User: Which surface of this NlpC/P60 family protein from Halanaerobium does the minibinder cover?

Target: MNPEKYLNKKYKFNGRGKGGYDCLGLVVDFLADNGVILPDTDGRIIESDWMTKDKNRLPNGLSLYCDQVNIKDKQPLDVVVFLIGGIPRHAGVLIDDYKFIHIFDNSTARISKFDKWKKRLHSIWRVR

Starting binder: NDIEKLEKLLEMLEKLREKGEENWNLAEFDIIAEKFREVVRNAPKGSKLQKVLKKYGVDFYVELLEGDLEEAIKSLEKIIRLAQ

A model of the two together, with the target as the first chain:
């Protein structure tokens, strides 16, 4: 696994690698770089209006291609989904038992401790 | 003005600190985080404020979401100082 490759990669709205990533774009590309294919069916998400109107779009989309995983069974390359403002709208990828890689607007990819985010945890997903 | 909005957010954080960690709830941190993101979205293009927020705003936002209240207060104080 090579999370260091991404730490200087910048955020871009609907970004899928060229010029930057959004949170799902980073997830898809990081998984692919590690041999795990999470389909990104059209590569386009009109973020602002659709995410507001469909609060569960992110976990529902993941459920099409992933099995949900209990927190006790989490492992590297599982996708973690977090609540922000009570909405499951933020995702990252576990890089080990304790850390995950993710990205925020106006920033680059970063590594955070899972325990710092645990109270925000909505769901964990493993690509089939 | 936008600096005053940031100073109000700092006051909210200081009140949370006075409450003590046992009285914190996630919703209060999320309210502050959303108000902060509104300030970021509305910062005048090319302004000193926008430049400071682009450089340091994510540190505050992440510290706030992680519940690192002392670090978040320090980060917001830095943003306010640099944006003036």
């Amino acid at each position: 696994m090579n999370p260091e490759k991404y730490l200087n990669k910048k955020y871009k709205f609907n970004g899928r690698g060229k010029g930057g990533y959004d949170c799902l774009g980073l997830v898809v590309d990081f998984l692919a770089d590690n041999g795990v294919i999470l389909p990104d069916t059209d590569g386009r998400i009109i973020e602002s209006d659709w995410m507001t109107k469909d609060k569960n779009r992110l976990p529902n989309g993941l459920s099409l291609y992933c099995d949900q995983v209990n927190i006790k069974d989490k492992q590297p390359l599982d996708v973690v989904v977090f609540l922000i403002g009570g909405i499951p709208r933020h995702a990252g990828v576990l890089i080990d038992d304790y850390k995950f890689i993710h990205i925020f607007d106006n920033s680059t990819a970063r590594i955070s401790k899972f325990d710092k985010w645990k109270k925000r945890l909505h769901s964990i997903w493993r690509v089939r | 003005n936008d600096i005053e909005k940031l100073e109000k957010l700092l006051e909210m954080l200081e009140k949370l600190r006075e409450k003590g960690e046992e009285n914190w709830n996630l919703a209060e941190f999320d309210i502050i985080a959303e108000k902060f993101r509104e300030v970021v979205r509305n910062a005048p293009k090319g302004s000193k404020l926008q430049k400071v927020l682009k450089k340091y705003g994510v540190d505050f936002y992440v510290e706030l979401l992680e519940g690192d209240l002392e670090e978040a207060i320090k980060s917001l104080e830095k943003i306010i100082r640099l944006a003036q």

Expert: Its second and third helices cover a hydrophobic patch formed by the target's Ile84, Phe104 and Trp117. Around it lie the target's basic Arg110, Lys116, Lys119 and Arg120, and loops carrying Gly85 and Asp105 through Ser107. These designs have not been made or assayed, so all structures and binding effects are predictions.

User: The first variant is Leu26→Phe/Asp30→Thr. The binder's Leu26 rests against target Lys119 and Arg120, while Asp30 forms a salt bridge with Arg120 and a hydrogen bond to the Gly85 backbone. What happens?

Expert: Predicted binding is far weaker, and no reliable binding arrangement emerges. Threonine lacks the charge for that salt bridge, and phenylalanine may crowd its neighbors.

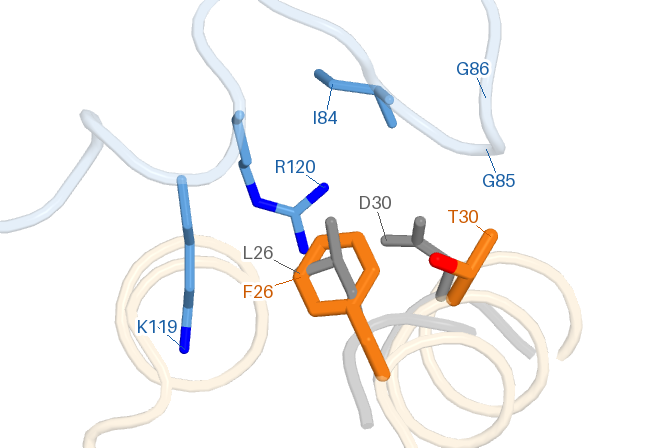
Leu26→Phe/Asp30→Thr overlaid on the earlier pose near target Gly85, Lys119 and Arg120, with old side chains gray, new ones orange and target residues blue. These views use one predicted model apiece and draw its polar contacts as dashes; a bond that most other predictions lack is treated as absent in the text.

User: What about Leu65→Tyr/Glu66→Phe? Leu65 nestles among target Ile84, Phe104, Trp117 and Arg120, its backbone hydrogen-bonded to Arg120. Glu66 touches Lys116 and hydrogen-bonds to Trp117.

Expert: Computed binding goes down sharply, leaving the binder's placement uncertain. Adjacent aromatic rings may be too bulky here.

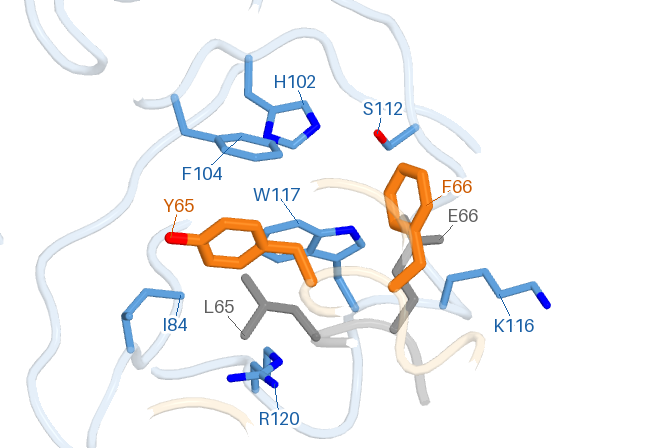
Leu65→Tyr/Glu66→Phe beside target Ile84, Phe104, Lys116 and Trp117.

User: And Asp30→Asn/Glu34→Met? Asp30 links target Gly85 and Arg120; Glu34 has no lasting partner.

Expert: Predicted binding is much weaker, with no dependable pose. Asparagine keeps aspartate's shape without its charge, which suggests the charge matters, though the methionine could contribute.

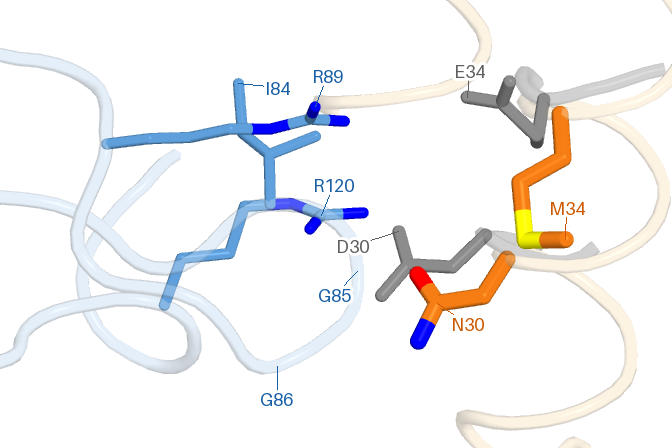
Asp30→Asn/Glu34→Met overlaid on the earlier pose near target Gly85, Arg89 and Arg120.

User: Next is Asp30→Ser/Val58→Ile/Leu65→Ile. Val58 touches target Ser107, Asp30 pairs with Arg120, and Leu65 occupies the hydrophobic patch.

Expert: Computed binding goes down steeply, and the complex is poorly defined. Serine cannot form the salt bridge, but either isoleucine may also fit badly.

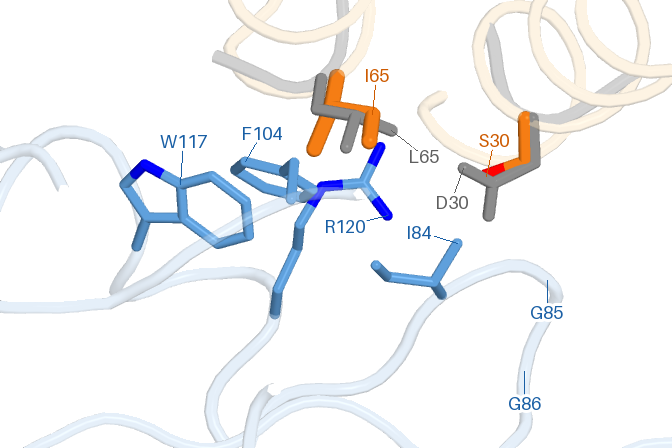
Asp30→Ser and Leu65→Ile overlaid on the earlier pose near target Gly85, Phe104, Trp117 and Arg120.

User: How does Lys54→Leu/Glu66→Ile fare? Lys54 has no regular partner, and Glu66 meets target Lys116 and Trp117.

Expert: Predicted binding is stronger, making this the running best. Leu54 reaches target Asn106, and Ile66 lies against Lys116 and Trp117 without the old hydrogen bond. The binder's Val62 loses touch with target Arg110, and its Asp68 loses a salt bridge to Lys116. Added nonpolar packing plausibly outweighs these losses, though neither substitution can be credited separately.

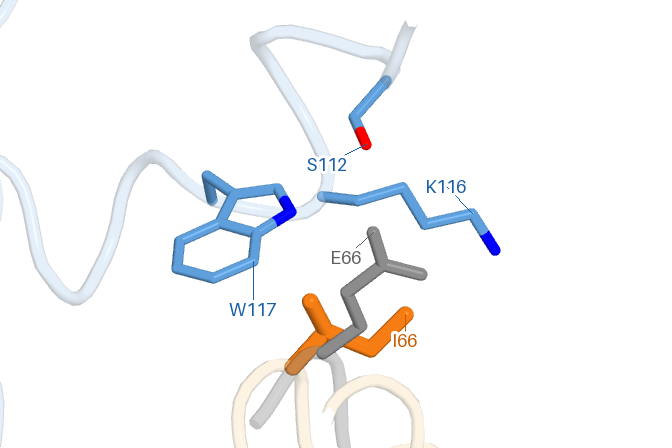
Glu66→Ile beside target Ser112, Lys116 and Trp117.

User: On that background, what does Leu26→Met/Asp30→Leu do? Both original residues contact target Arg120.

Expert: It makes predicted binding far weaker, and the binder's position becomes unclear. Leucine at 30 offers neither a negative charge nor a side-chain hydrogen bond to target Gly85, a likely cost.

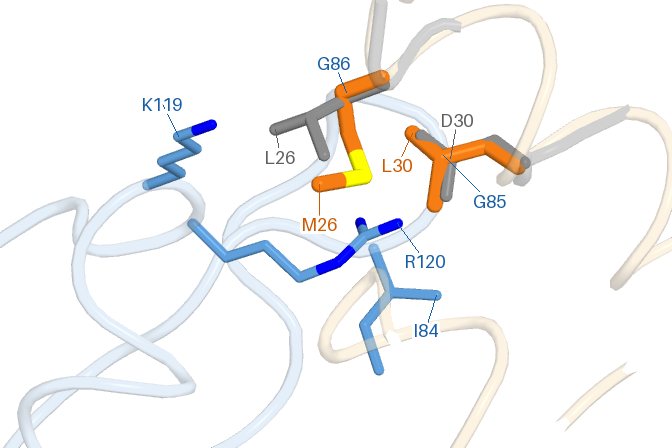
Leu26→Met/Asp30→Leu overlaid on the earlier pose near target Gly85, Lys119 and Arg120.

User: And Asp30→Met/Leu65→Tyr, replacing the partner of target Gly85 and the leucine in the hydrophobic patch?

Expert: Computed binding goes down a long way, with no trustworthy arrangement. The variant removes a charge and adds bulk near target Arg120, and either could be responsible.

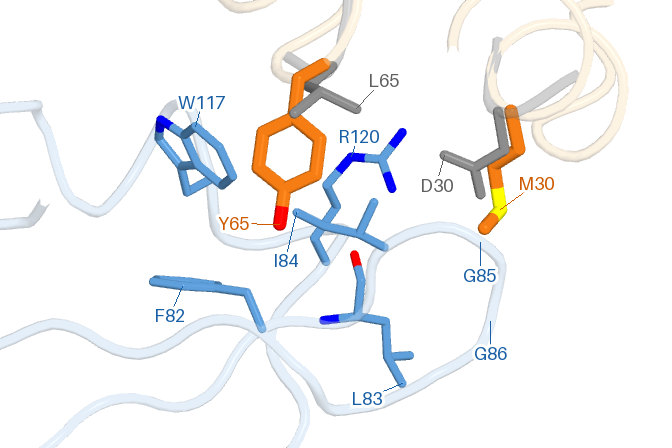
Asp30→Met/Leu65→Tyr overlaid on the earlier pose near target Ile84, Gly85, Trp117 and Arg120.

User: Consider Asp30→Leu/Glu34→Tyr. Asp30 holds target Gly85 and Arg120, and Glu34 now grazes Arg89.

Expert: Predicted binding is much weaker, and placement is unreliable. Removing both acids probably suits this arginine-flanked surface poorly.

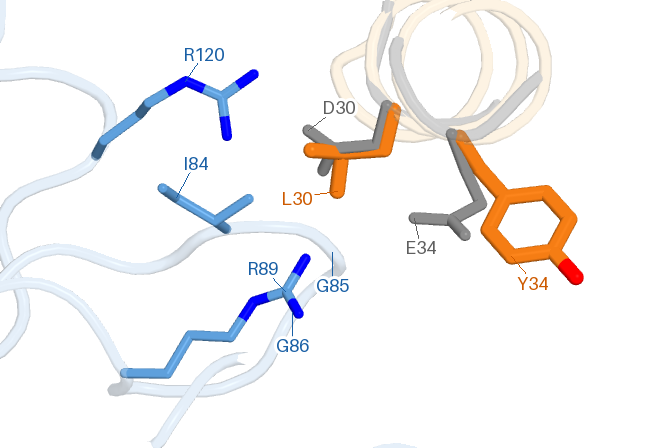
Asp30→Leu/Glu34→Tyr overlaid on the earlier pose near target Gly85, Arg89 and Arg120.

User: What about Val58→Thr/Gly67→Leu? Val58 sits against target Ser107, while Gly67, in a loop, has no consistent contact.

Expert: Computed binding goes up, and this becomes the running best. Thr58 touches target Phe104 and Ser107 and hydrogen-bonds to the backbone of Asp105 and Asn106. Leu67 only brushes target Lys119, which the binder's Leu26 stops touching. Threonine adds a hydroxyl within valine's shape, a plausible advantage beside exposed backbone, although Leu67 may help too.

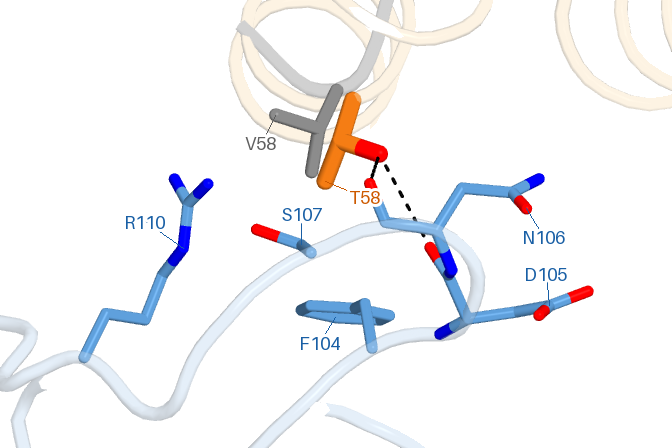
Val58→Thr beside target Phe104, Asp105, Asn106 and Ser107.

User: Then Asp30→Leu/Val62→Phe? Val62 leans on target Phe104, and Asp30 still pairs with Arg120.

Expert: Predicted binding is far weaker, without a credible pose. Losing the aspartate could suffice, so this says little about phenylalanine at 62.

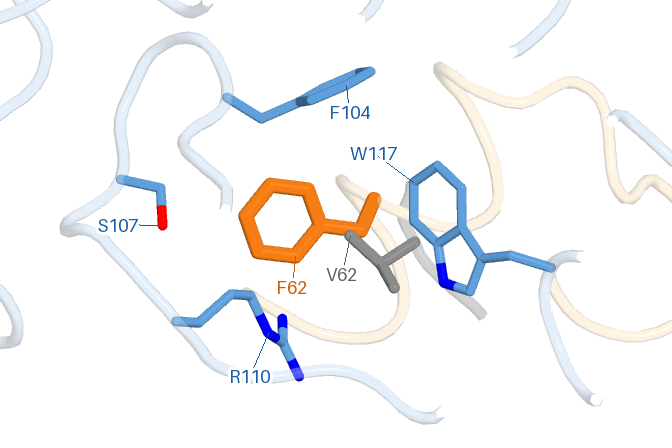
Val62→Phe beside target Phe104, Arg110 and Trp117.

User: How about Leu26→His/Leu67→Gln? Leu26 contacts target Arg120, and Leu67 skims Lys119.

Expert: Computed binding goes down sharply. His26 makes no sustained contact, Gln67 still skims Lys119, and the binder's Asp30 loses its hydrogen bond to target Gly85. Leucine's packing at 26 may help position Asp30, though Gln67 could share the blame.

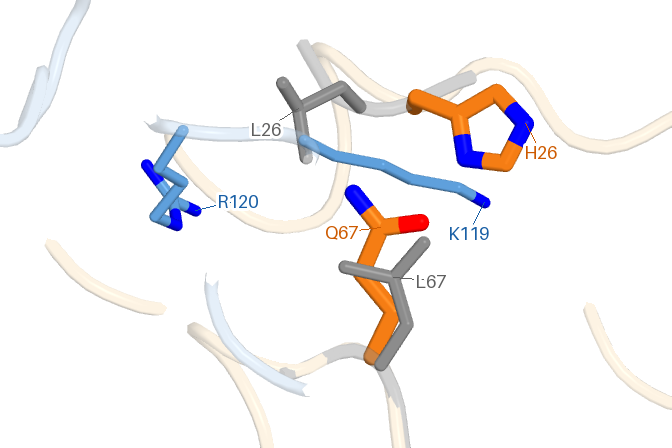
Leu26→His/Leu67→Gln beside target Lys119 and Arg120.

User: And Asp59→Gln/Leu65→Phe? Asp59 forms a salt bridge with target Arg110, and Leu65 sits against Ile84, Phe104 and Trp117.

Expert: Predicted binding is much weaker, and the docking is doubtful. Glutamine gives up the charge pairing, while phenylalanine may overfill the leucine's space.

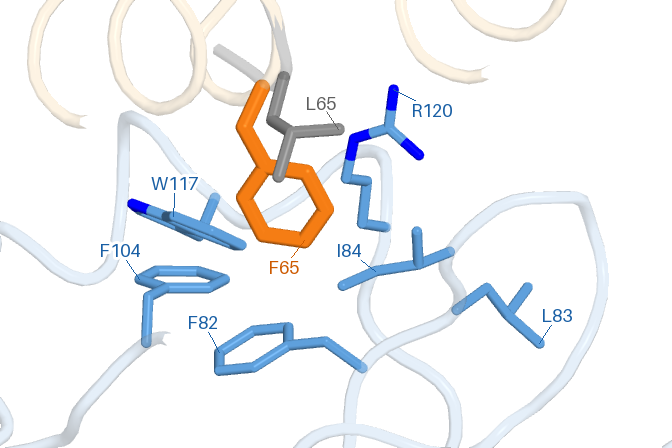
Leu65→Phe overlaid on the earlier pose near target Ile84, Phe104, Trp117 and Arg120.

User: What follows from Val62→Trp/Leu65→Ser, where both original residues touch target Phe104?

Expert: Computed binding goes down heavily, and the binder adopts another pose. Trp62 just grazes target Lys113, and Ser65 makes a backbone hydrogen bond with Trp117. Serine is probably too small and polar for the patch, and tryptophan may obstruct the original fit.

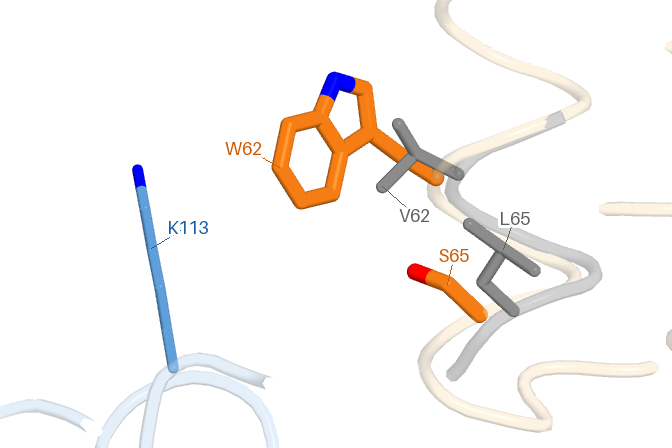
Val62→Trp/Leu65→Ser near target Lys113, with the old binder overlaid on the new pose.

User: Next is Lys8→Glu/Met12→Lys/Asn25→Asp, in the first helix and a loop. None regularly touches the target.

Expert: Predicted binding is essentially unchanged, so the running best stays. The new residues also remain off the interface, which likely explains it, although the binder's Thr58 loses contact with target Phe104.

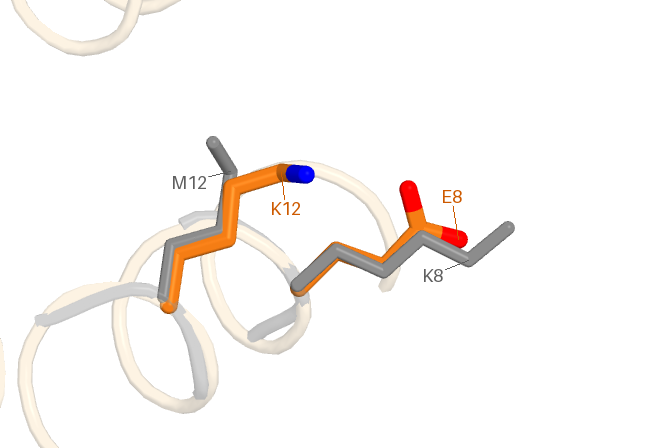
Lys8→Glu and Met12→Lys, with no target residue near enough to draw.

User: What of Leu54→Ile/Leu65→Ile? Leu54 touches target Asn106, and Leu65 fills the hydrophobic patch.

Expert: Predicted binding is far weaker. Ile54 loses Asn106. Ile65 keeps target Ile84, Trp117 and Arg120 but misses Phe104, while the binder's Thr58 loses both Phe104 and its hydrogen bond to Asp105. Isoleucine branches closer to the backbone than leucine, so shape appears to matter at one or both positions.

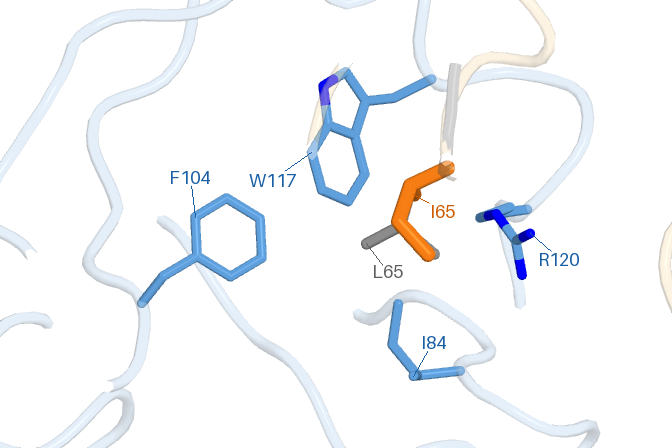
Leu65→Ile beside target Ile84, Phe104, Trp117 and Arg120.

User: And Phe29→Val/Arg37→Val/Leu49→Ala? Only Arg37 has a steady partner, through a salt bridge to target Asp105.

Expert: Computed binding goes up, giving a new running best. Val37 and Ala49 have no persistent contacts, Val29 lightly touches target Arg120, and the binder's Leu26 regains Lys119. These contacts do not readily explain the gain, but that salt bridge appears dispensable.

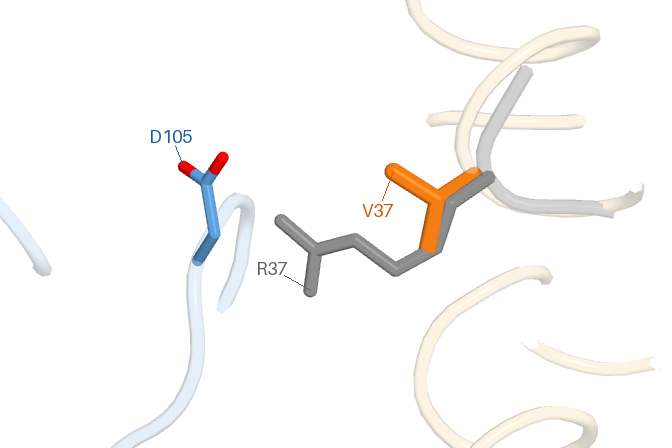
Arg37→Val beside target Asp105.

User: How does Leu67→Asp/Leu69→Pro compare? Leu67 brushes target Lys119, while Leu69, in the fourth helix, has no regular partner.

Expert: Predicted binding is weaker, even though Asp67 forms a salt bridge with Lys119. Pro69 stays off the interface. An exposed charge pair may earn little, or proline may disturb the neighboring backbone.

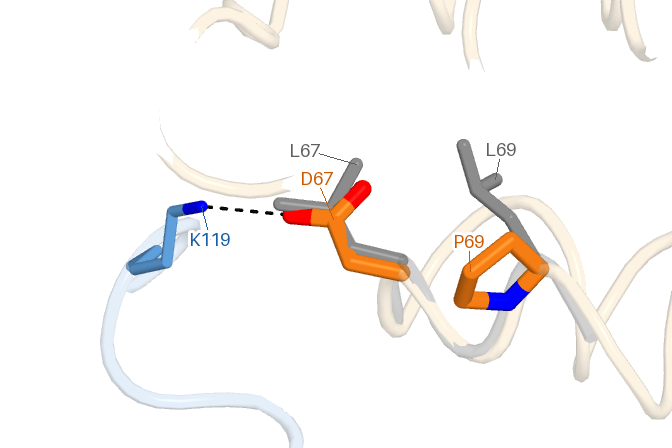
Leu67→Asp/Leu69→Pro near target Lys119.

User: And Leu26→Lys/Leu67→Gln? Leu26 lies against target Lys119 and Arg120, with Leu67 just reaching Lys119.

Expert: Computed binding goes down steeply, and no convincing pose remains. Lysine at 26 would face positive charges, so repulsion is plausible, though Gln67's share is unknown.

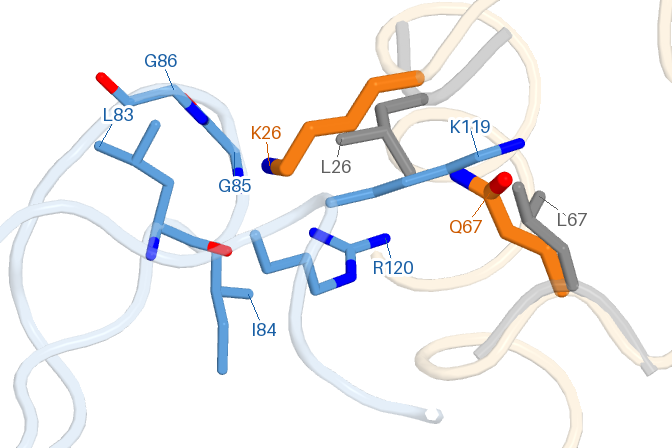
Leu26→Lys/Leu67→Gln overlaid on the earlier pose near target Lys119 and Arg120.

User: Which design is best overall?

Expert: The one combining Lys54→Leu/Glu66→Ile, Val58→Thr/Gly67→Leu and Phe29→Val/Arg37→Val/Leu49→Ala. Its predicted binding is far stronger than the starting binder's, and its interface is modelled with confidence.

Final binder: NDIEKLEKLLEMLEKLREKGEENWNLAEVDIIAEKFVEVVRNAPKGSKAQKVLLKYGTDFYVELLILDLEEAIKSLEKIIRLAQ

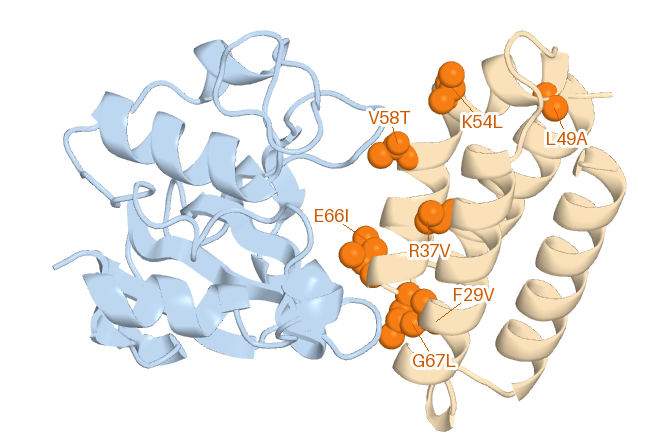
The final complex, with the target pale blue, the binder pale orange and side chains that differ from the start as orange spheres.

User: What does this target want from a binder?

Expert: The predictions favor leucine at binder position 65, against target Ile84, Phe104 and Trp117, and aspartate at 30, joining target Arg120 and the Gly85 backbone. Every variant replacing either has far weaker predicted binding, though always alongside other substitutions.

Around these, they favor nonpolar packing from the binder's Leu26 on target Lys119 and Arg120, Leu54 on Asn106, and Ile66 on Lys116 and Trp117. The binder's Thr58 supplies a small hydrogen-bonding side chain for the backbone of target Asp105 and Asn106. Its Tyr61 and Val62 cover Phe104, and Asp59 pairs with Arg110.

They argue against neutralizing position 30, changing size or branching at 65, placing histidine or lysine at 26, and, less certainly, adding bulk at 62. They also caution against judging by salt bridges alone: here, predicted binding can be stronger in a variant that loses one at the rim and weaker in a variant that gains one.